The binder covered a patch of a DinB family protein from a Saprospiraceae bacterium, where a small cluster of leucine, proline and valine side chains lay among charged residues. The starting design was an 82-residue minibinder that met this surface with two helices, joined by a loop.

Target sequence: MNKTAIIRGLEEKFAILTGFLESLPEGRLSPPLAPGKWSIGQHVTHLILSTAPVVKALGLPKPVLREKFGTRGDAIERGEAELIAFYKKALAGGLTAPPRLTPEAVAEDQKALLIETLRQECAQLVAALEPWEESDLSEYMLPHPALGALTMREMLIFTIFHTGHHMAAMGQG

Starting binder: NSSYIKDLKRFIRALQRLLLFIYDAIEEFFENFEALVKKSPSKDPSKPQRKRIKKARKQQEALEKWLLAMYMELERLLKALD

A model of the two together, with the target as the first chain:
């Protein structure tokens, strides 16, 4: 996926998610979806928490990114299908959210705040991504807690898929 | 001369590593602060609790912006020594 396709994918997922939340009936945000499962509000909070580090990393100067996380060099960058298969394998192996990405309970009156936060985060993500060159997306690395070192491109593709994954869990297809 | 330039570059890079160490420490500090605030007896975040977290995030952002600016000043100095 090139940068343009990534931006389109991010905007599409976030728009579908915010639209879903806007139409969500009162009383549907806070209850767990099933005994021992997250609520819709918790899935959204998890997505916000998971995306925030990507927004922050996109805004870091390239010399800082290189010093903190290194570069790809000669390593092979994954295609979208391979990356998604890698994540699905981790899920099958029992992958769960780490503590800092684990959502706390969400009150019903927080729906408007979550919608606004998602819109702001999407706008920040697209704005931070816009100045990136295609070659730089494949060169600068970020750590993923479950998937190891990913290129910035791989992390962004993962973000699109991960958003869709949690949307499906919320009953949004 | 070349020897002095290499030593100066090494010192500047050491300062850059120190700035990133402080950056990471600030990240950890505010992450722990937010976790502590969320562990208070309330099941839901109150308006004062959310206000404290928002203020803390603004302070964190300002500190991190300053540290990154200093890092980049040192980066410009390194390039001037090439």
């Amino acid at each position: 996926m090139n940068k343009t396709a990534i931006i389109r994918g991010l905007e599409e997922k976030f728009a579908i998610l915010t639209g879903f939340l806007e139409s969500l009936p009162e009383g549907r945000l806070s209850p767990p979806l099933a005994p021992g499962k997250w609520s819709i509000g918790q899935h959204v909070t998890h997505l916000i928490l998971s995306t925030a580090p990507v927004v922050k990393a996109l805004g870091l100067p390239k010399p800082v990114l290189r010093e903190k996380f290194g570069t790809r060099g000669d390593a092979i960058e994954r295609g979208e299908a391979e990356l998604i298969a890698f994540y699905k394998k981790a899920l099958a192996g029992g992958l769960t959210a780490p503590p800092r990405l684990t959502p706390e309970a969400v009150a019903e009156d927080q729906k408007a705040l979550l919608i606004e936060t998602l819109r702001q985060e999407c706008a920040q993500l697209v704005a931070a991504l816009e100045p990136w060159e295609e070659s730089d997306l494949s060169e600068y690395m970020l750590p993923h807690p479950a998937l190891g070192a990913l290129t910035m491109r791989e992390m962004l593709i993962f973000t699109i898929f991960h958003t869709g994954h949690h949307m499906a869990a919320m009953g949004q297809g | 001369n070349s020897s002095y330039i290499k030593d100066l570059k090494r010192f500047i890079r050491a300062l850059q590593r120190l700035l990133l160490f402080i950056y990471d420490a600030i990240e950890e500090f505010f992450e722990n602060f937010e976790a502590l605030v969320k562990k208070s007896p309330s099941k839901d975040p109150s308006k004062p609790q959310r206000k404290r977290i928002k203020k803390a995030r603004k302070q964190q952002e300002a500190l991190e912006k300053w540290l990154l600016a200093m890092y980049m000043e040192l980066e410009r100095l390194l390039k001037a020594l090439d």

Nothing here was made or assayed, so all structures and binding effects are predictions.

On the binder's first helix, Leu20 rested on target Glu67, while Asp24, Glu27 and Glu31 formed salt bridges to target Lys68, Lys56 and Arg100, respectively. On the second, Glu64 also paired with target Lys56, and Leu68, Tyr71, Met72 and Glu75 covered target Leu60, Pro61, Pro63 and Val64. This design was the first baseline, meaning the best so far, on which each mutant was built. Below, target residues are marked as such and all others are the binder's.

## Mutant 1

With isoleucine in place of Asp44 and alanine in place of Met72, the binder was predicted to bind far less avidly. Alanine was too short to keep methionine's contacts with target Pro61 and Pro63. The pose shifted, and loop position 44, previously without a steady partner, settled against target Thr45, Ile48 and Leu113. That new hydrophobic contact apparently did not make up for the disruption.

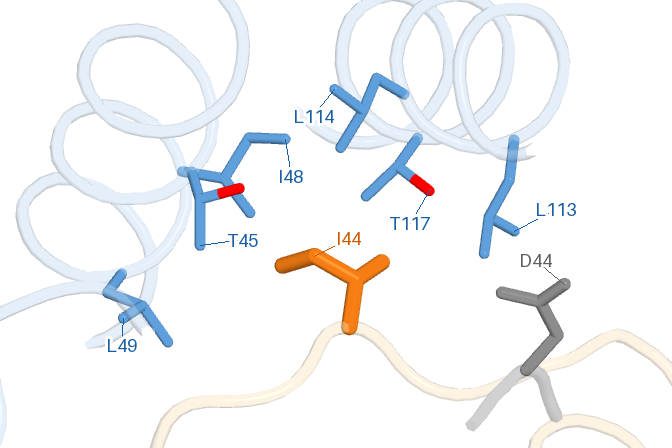
Isoleucine in place of Asp44 near target Thr45, Ile48 and Leu113, with the old binder laid onto the new pose (old side chain gray, new orange, target residues blue). In every panel, a dashed line is a polar contact in that particular model; the description keeps to bonds found in a majority of the models.

## Mutant 2

The mutant with aspartate in place of Tyr23 and glutamate in place of Tyr71 was a much weaker binder than the baseline in the model. No reliable pose emerged. Tyr23 had only grazed the target, but Tyr71 had covered target Pro63 and Val64. A carboxylate there would plausibly suit neither that nonpolar surface nor the nearby target Glu67.

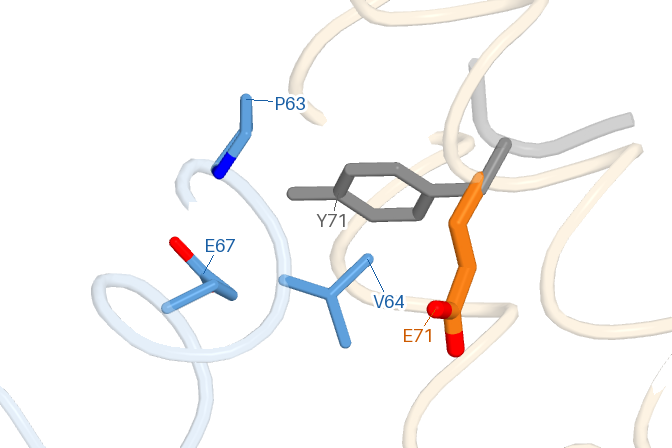
Glutamate in place of Tyr71, laid onto the earlier pose beside target Pro63, Val64 and Glu67.

## Mutant 3

With leucine in place of Asp24, aspartate in place of Glu31, arginine in place of Pro45 and isoleucine in place of Tyr71, the predicted interaction lost a great deal of strength. The binder could not be placed with confidence. The swaps removed the charge facing target Lys68, shortened the one reaching target Arg100 and took away the ring at 71, so there were several suspects.

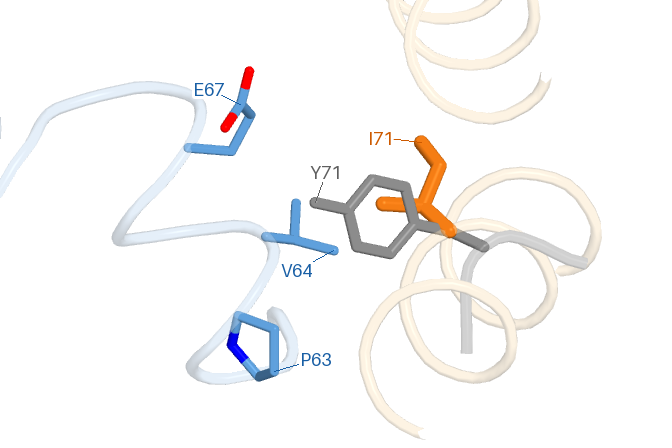
Isoleucine in place of Tyr71, superposed on the earlier pose with target Pro63, Val64 and Glu67.

## Mutant 4

For threonine in place of Asp44 and histidine in place of Tyr71, expected binding was far weaker than the baseline's. Position 44 had no steady contact before or after. Histidine still lay on target Pro63 and Val64 and even added a hydrogen bond to target Glu67, so the contacts did not explain the drop. Perhaps a smaller, more polar ring was a poorer cover for this patch.

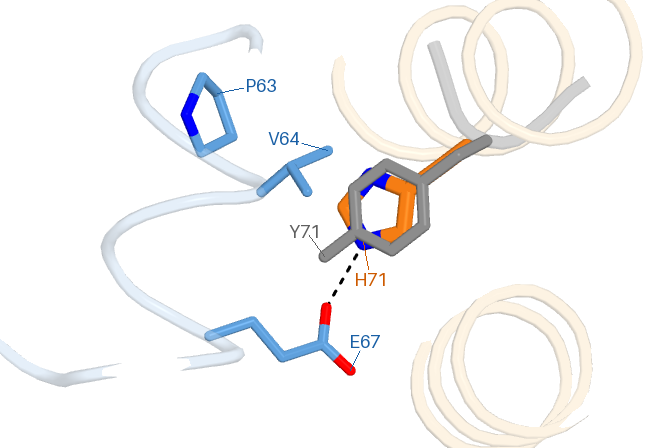
Histidine in place of Tyr71, with target Pro63, Val64 and Glu67.

## Mutant 5

Arginine in place of Glu27, together with glutamine in place of Glu75, sharply weakened predicted affinity. The model found no convincing pose. Glu27 had paired with target Lys56, so reversing its charge probably traded attraction for repulsion, although the swap at 75, over target Pro63, may have contributed.

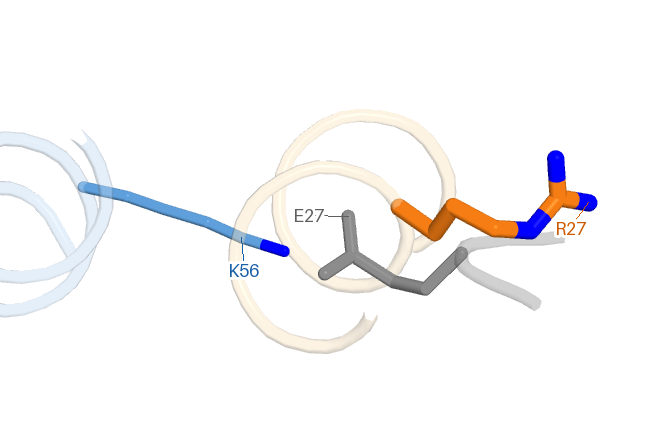
Arginine in place of Glu27, with target Lys56.

## Mutant 6

Following the introduction of glutamine in place of Leu20, phenylalanine in place of Tyr23, arginine in place of Lys38 and lysine in place of Arg50, computed binding was greatly reduced. The pose became uncertain. Three swaps were conservative and affected residues with little or no target contact. That cast suspicion on the loss of Leu20, whose nonpolar side chain had leaned on target Glu67.

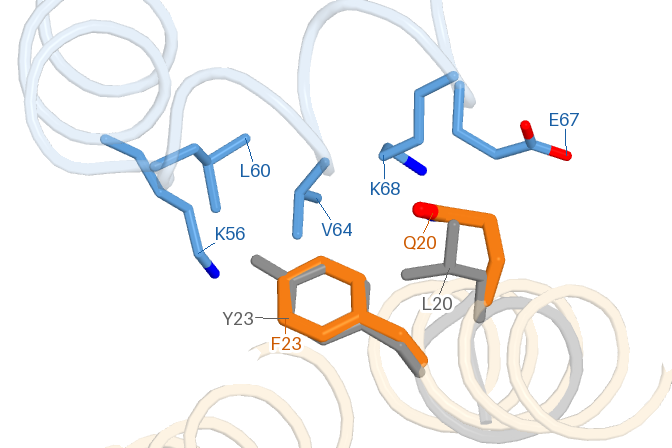
Glutamine in place of Leu20 and phenylalanine in place of Tyr23, laid onto the earlier pose near target Lys56, Leu60, Val64, Glu67 and Lys68.

## Mutant 7

With phenylalanine in place of both Glu31 and Tyr71, the binder was predicted to bind more avidly. Phe31 packed against target Arg100, whose flat guanidinium group and aliphatic stem can suit an aromatic ring, while Glu28 took over the salt bridge. Phe71 kept target Pro63 and Val64 and added contact with target Glu67.

Elsewhere, Leu20 gained contact with target Lys68, and Arg13 came near the like-charged target Arg66. Neither swap was tried alone, so the credit belonged to the pair. This mutant became the baseline.

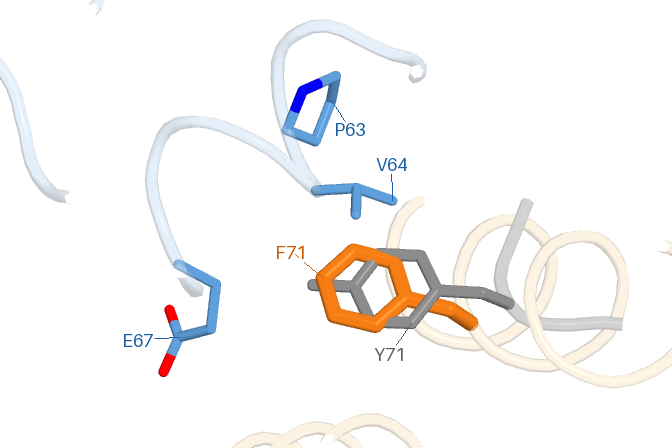
Phenylalanine in place of Tyr71, with target Pro63, Val64 and Glu67.

## Mutant 8

The mutant carrying glutamate in place of Arg13, tyrosine in place of Asp24, glutamine in place of Phe31 and valine in place of Phe71 was modelled as a far weaker binder. It had no dependable pose. Both newly installed rings were gone, as were the charges that had paired Arg13 with target Glu67 and Asp24 with target Lys68. Any of these losses could have mattered.

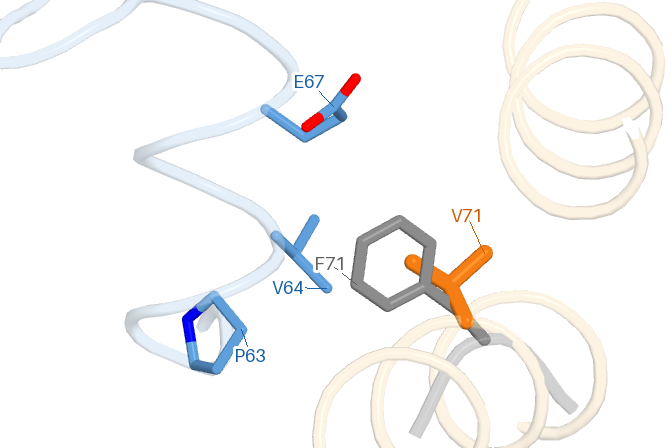
Valine in place of Phe71, superposed on the earlier pose with target Pro63, Val64 and Glu67.

## Mutant 9

With aspartate in place of Glu27 and arginine in place of Asp44, the predicted interaction kept roughly the baseline's strength. The shorter acid at 27 switched from target Lys56 to target Arg100. Arg44 reached from the loop to target Asp109, and Lys38 paired with target Glu104. These extra salt bridges brought no clear gain, perhaps because exposed charges are already well solvated by water. The baseline stayed as it was.

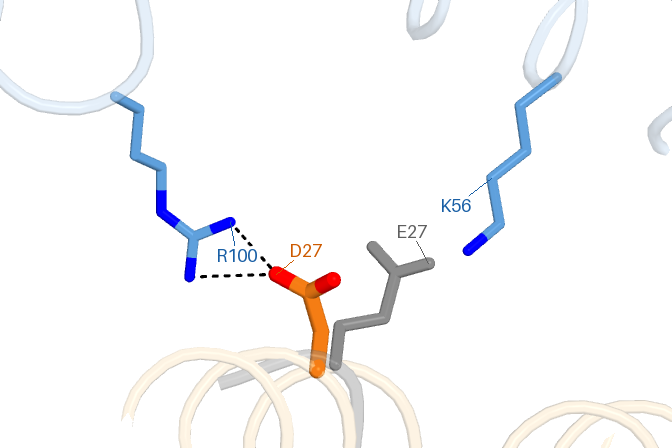
Aspartate in place of Glu27, with target Lys56 and Arg100.

## Mutant 10

For lysine in place of Leu20, tyrosine in place of Phe31, methionine in place of Phe71 and phenylalanine in place of Glu75, expected binding fell far below the baseline's. No pose was trustworthy. Lys20 put a positive charge where leucine had touched target Lys68, Met71 lacked a flat ring, and Phe75 could not keep glutamate's salt bridge to target Arg66. Their effects could not be separated.

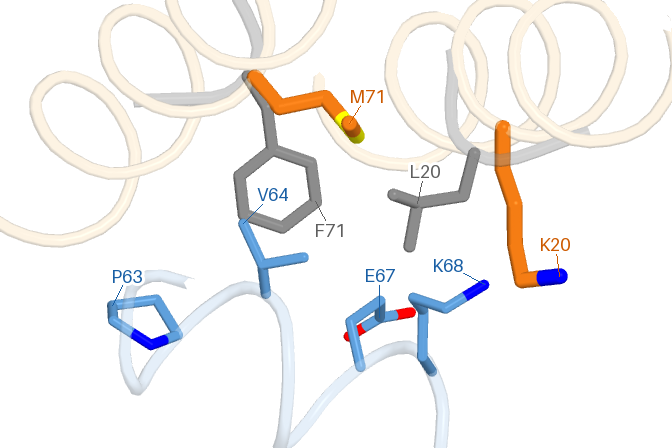
Methionine in place of Phe71 and lysine in place of Leu20, laid onto the earlier pose near target Pro63, Val64, Glu67 and Lys68.

## Mutant 11

Serine in place of Asn1, lysine in place of Ile22, asparagine in place of Glu61 and histidine in place of Glu75 left predicted affinity about as it was. The first three positions had no steady hold on the target either way. His75 stayed on target Pro63 but lost the salt bridge to target Arg66, while Arg13 no longer sat close to that arginine. The bridge therefore looked dispensable, at least in this combination. These swaps were not kept.

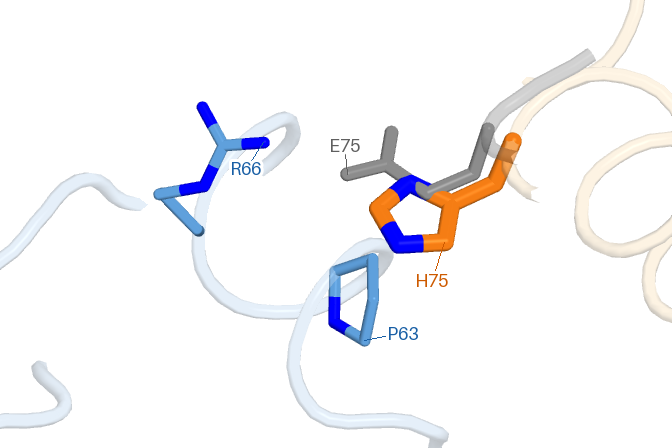
Histidine in place of Glu75, with target Pro63 and Arg66.

## Mutant 12

After arginine went in place of Asp44 and glutamine in place of Arg50, computed binding was essentially unaltered. Position 50 remained without a steady contact. Arg44 again paired with target Asp109, this time also touching target Gln110, which suggested a repeatable contact of little net value. The baseline was retained.

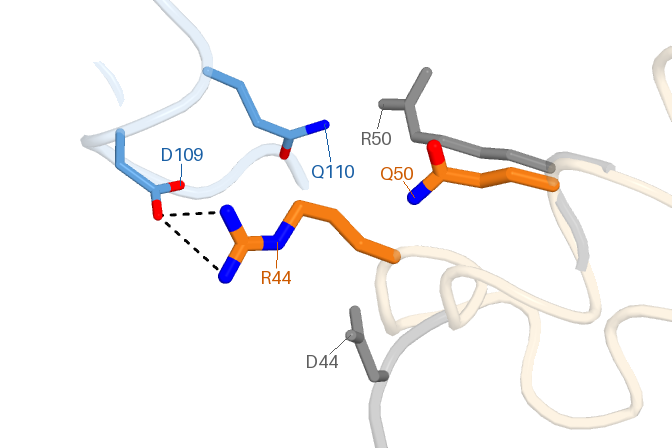
Arginine in place of Asp44 and glutamine in place of Arg50, with target Asp109 and Gln110 and the old binder laid onto the new pose.

## Mutant 13

With methionine in place of Arg13 and isoleucine in place of Phe71, the binder was expected to bind much less avidly. Met13 shed both the salt bridge to target Glu67 and the unfavorable proximity to target Arg66. Ile71 kept only target Val64, losing target Pro63 and Glu67, although Leu68 picked up target Pro61. A compact, branched side chain seemed unable to span what the ring had covered.

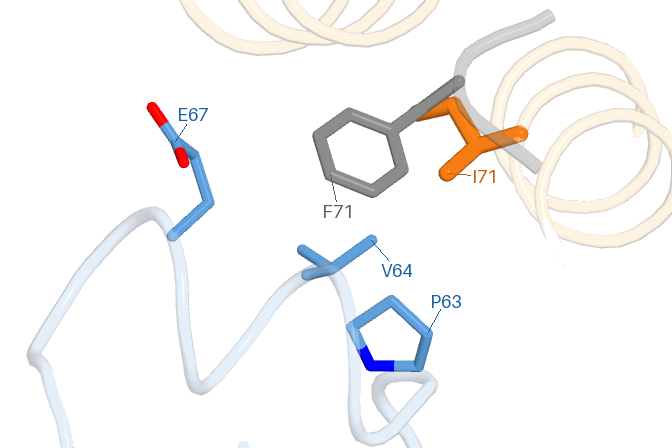
Isoleucine in place of Phe71, with target Pro63, Val64 and Glu67.

## Mutant 14

The mutant with tyrosine in place of each of Arg13, Arg17 and Phe71, plus phenylalanine in place of Leu20, was a far weaker predicted binder. Its pose could not be resolved with confidence. Both arginines had paired with target Glu67 and Leu20 had packed against it, so three bulky rings now replaced its partners. Since the starting design had accommodated Tyr71, those first-helix swaps were the likelier cause.

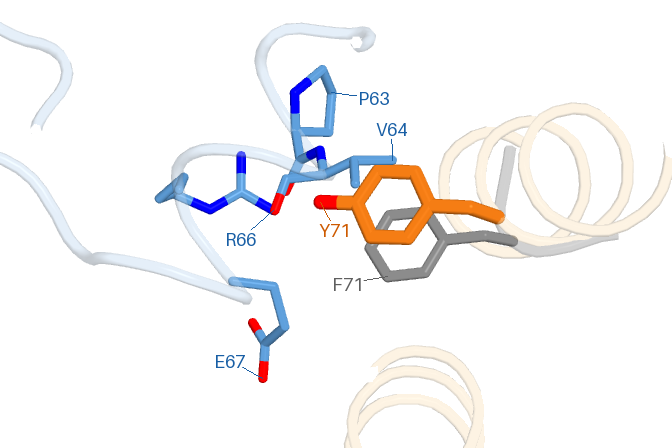
Tyrosine in place of Phe71, laid onto the earlier pose beside target Pro63, Val64, Arg66 and Glu67.

## Mutant 15

With alanine in place of Pro41, glycine in place of Lys43, arginine in place of Asp44 and isoleucine in place of Leu68, the modelled interaction gained strength over the baseline. Ile68 kept target Leu60 and Val64 and added target Pro61, suggesting a closer fit to the hydrophobic cluster. Arg44 paired with target Asp109, Gly43 brushed target Glu104, and Ala41 made no steady contact. Arg13 lost its bridge to target Glu67.

Arg44 had twice appeared without a gain, so the new packing or altered backbone freedom around the loop may have mattered more, but no swap was isolated. All four were carried into the new baseline.

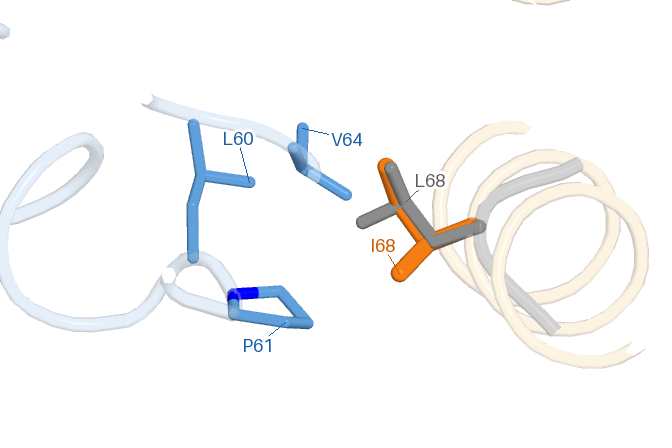
Isoleucine in place of Leu68, with target Leu60, Pro61 and Val64.

## Mutant 16

For leucine in place of both Asp24 and Arg44, isoleucine in place of Glu28 and lysine in place of Glu64, expected binding was much weaker than the baseline's. The model gave no credible pose. The replaced residues had formed salt bridges to target Lys68, Asp109, Arg100 and Lys56, and Lys64 probably repelled the last of these. Whatever each bridge was worth alone, together they may have held the binder in register.

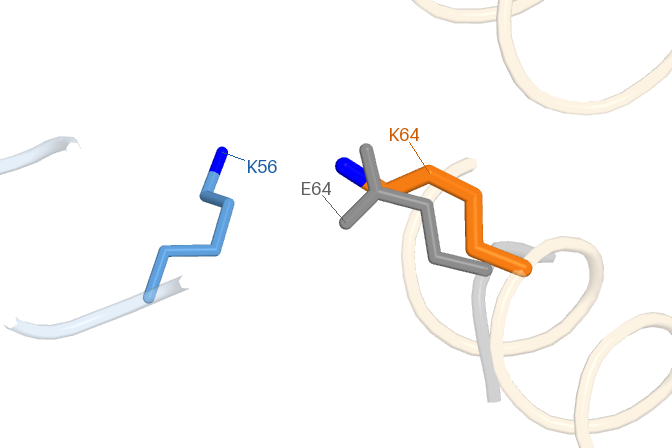
Lysine in place of Glu64, with target Lys56.

## Mutant 17

Tyrosine in place of Ile68, along with valine in place of Glu75, greatly weakened predicted affinity. Tyr68 touched the same target Leu60, Pro61 and Val64, though its bulk may have fitted them less well. Val75 barely reached target Pro63 and could not pair with target Arg66. Arg17 also lost its bridge to target Glu67, while Tyr23 gained contact with target Lys68. Since His75 had been tolerated without a salt bridge, poorer packing at 68 or 75 seemed the better explanation.

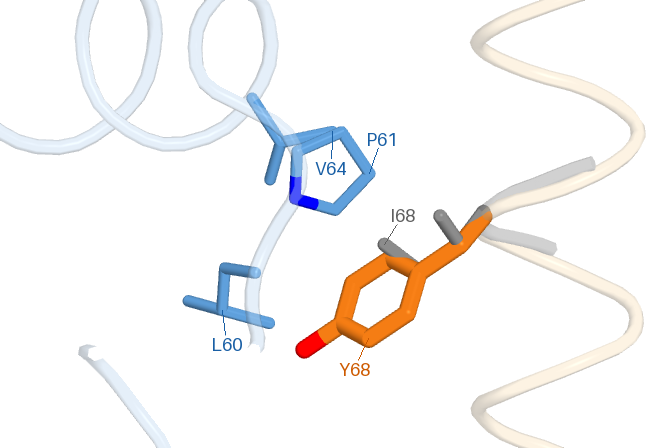
Tyrosine in place of Ile68, with target Leu60, Pro61 and Val64.

## What the target wanted

The best design overall was mutant 15, which had a confidently modelled interface and was predicted to bind better than the start. It carried Phe31 and Phe71 from mutant 7, plus Ala41, Gly43, Arg44 and Ile68.

Final binder: NSSYIKDLKRFIRALQRLLLFIYDAIEEFFFNFEALVKKSASGRPSKPQRKRIKKARKQQEALEKWLIAMFMELERLLKALD

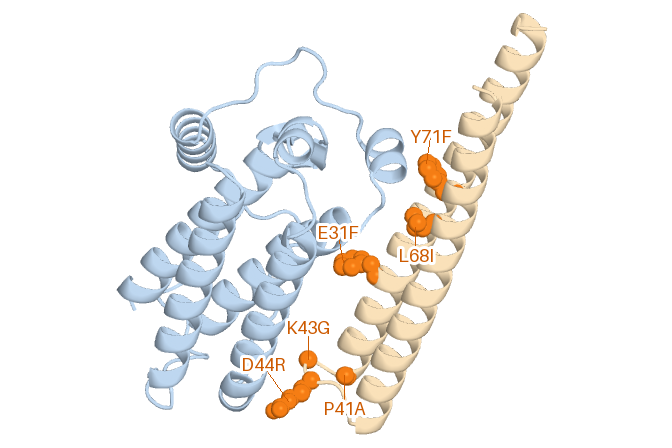
The whole final complex, with the target pale blue, the binder pale orange and side chains that differ from the start as orange spheres.

The predictions favored a well-fitted nonpolar cover for target Leu60, Pro61, Pro63 and Val64: isoleucine at binder position 68, phenylalanine at 71, methionine at 72 and a side chain long enough to reach target Pro63 at 75, such as glutamate or histidine. On the first helix, they favored Leu20 against target Glu67 and Lys68, and Phe31 against target Arg100.

Around that core, the models preferred complementary charges: Asp24 for target Lys68, acids at 27 and 64 near target Lys56, Glu28 for target Arg100 and Arg17 for target Glu67. Arg44 reliably found target Asp109 but showed no benefit of its own.

The things to avoid, judging from predictions in which swaps always came in groups, were positive charges facing target Lys56, polar replacements for Leu20, and stripping several salt bridges at once. The models also disfavored short side chains at 72 or 75, a bulky ring at 68, and charged, aliphatic or small polar residues at 71.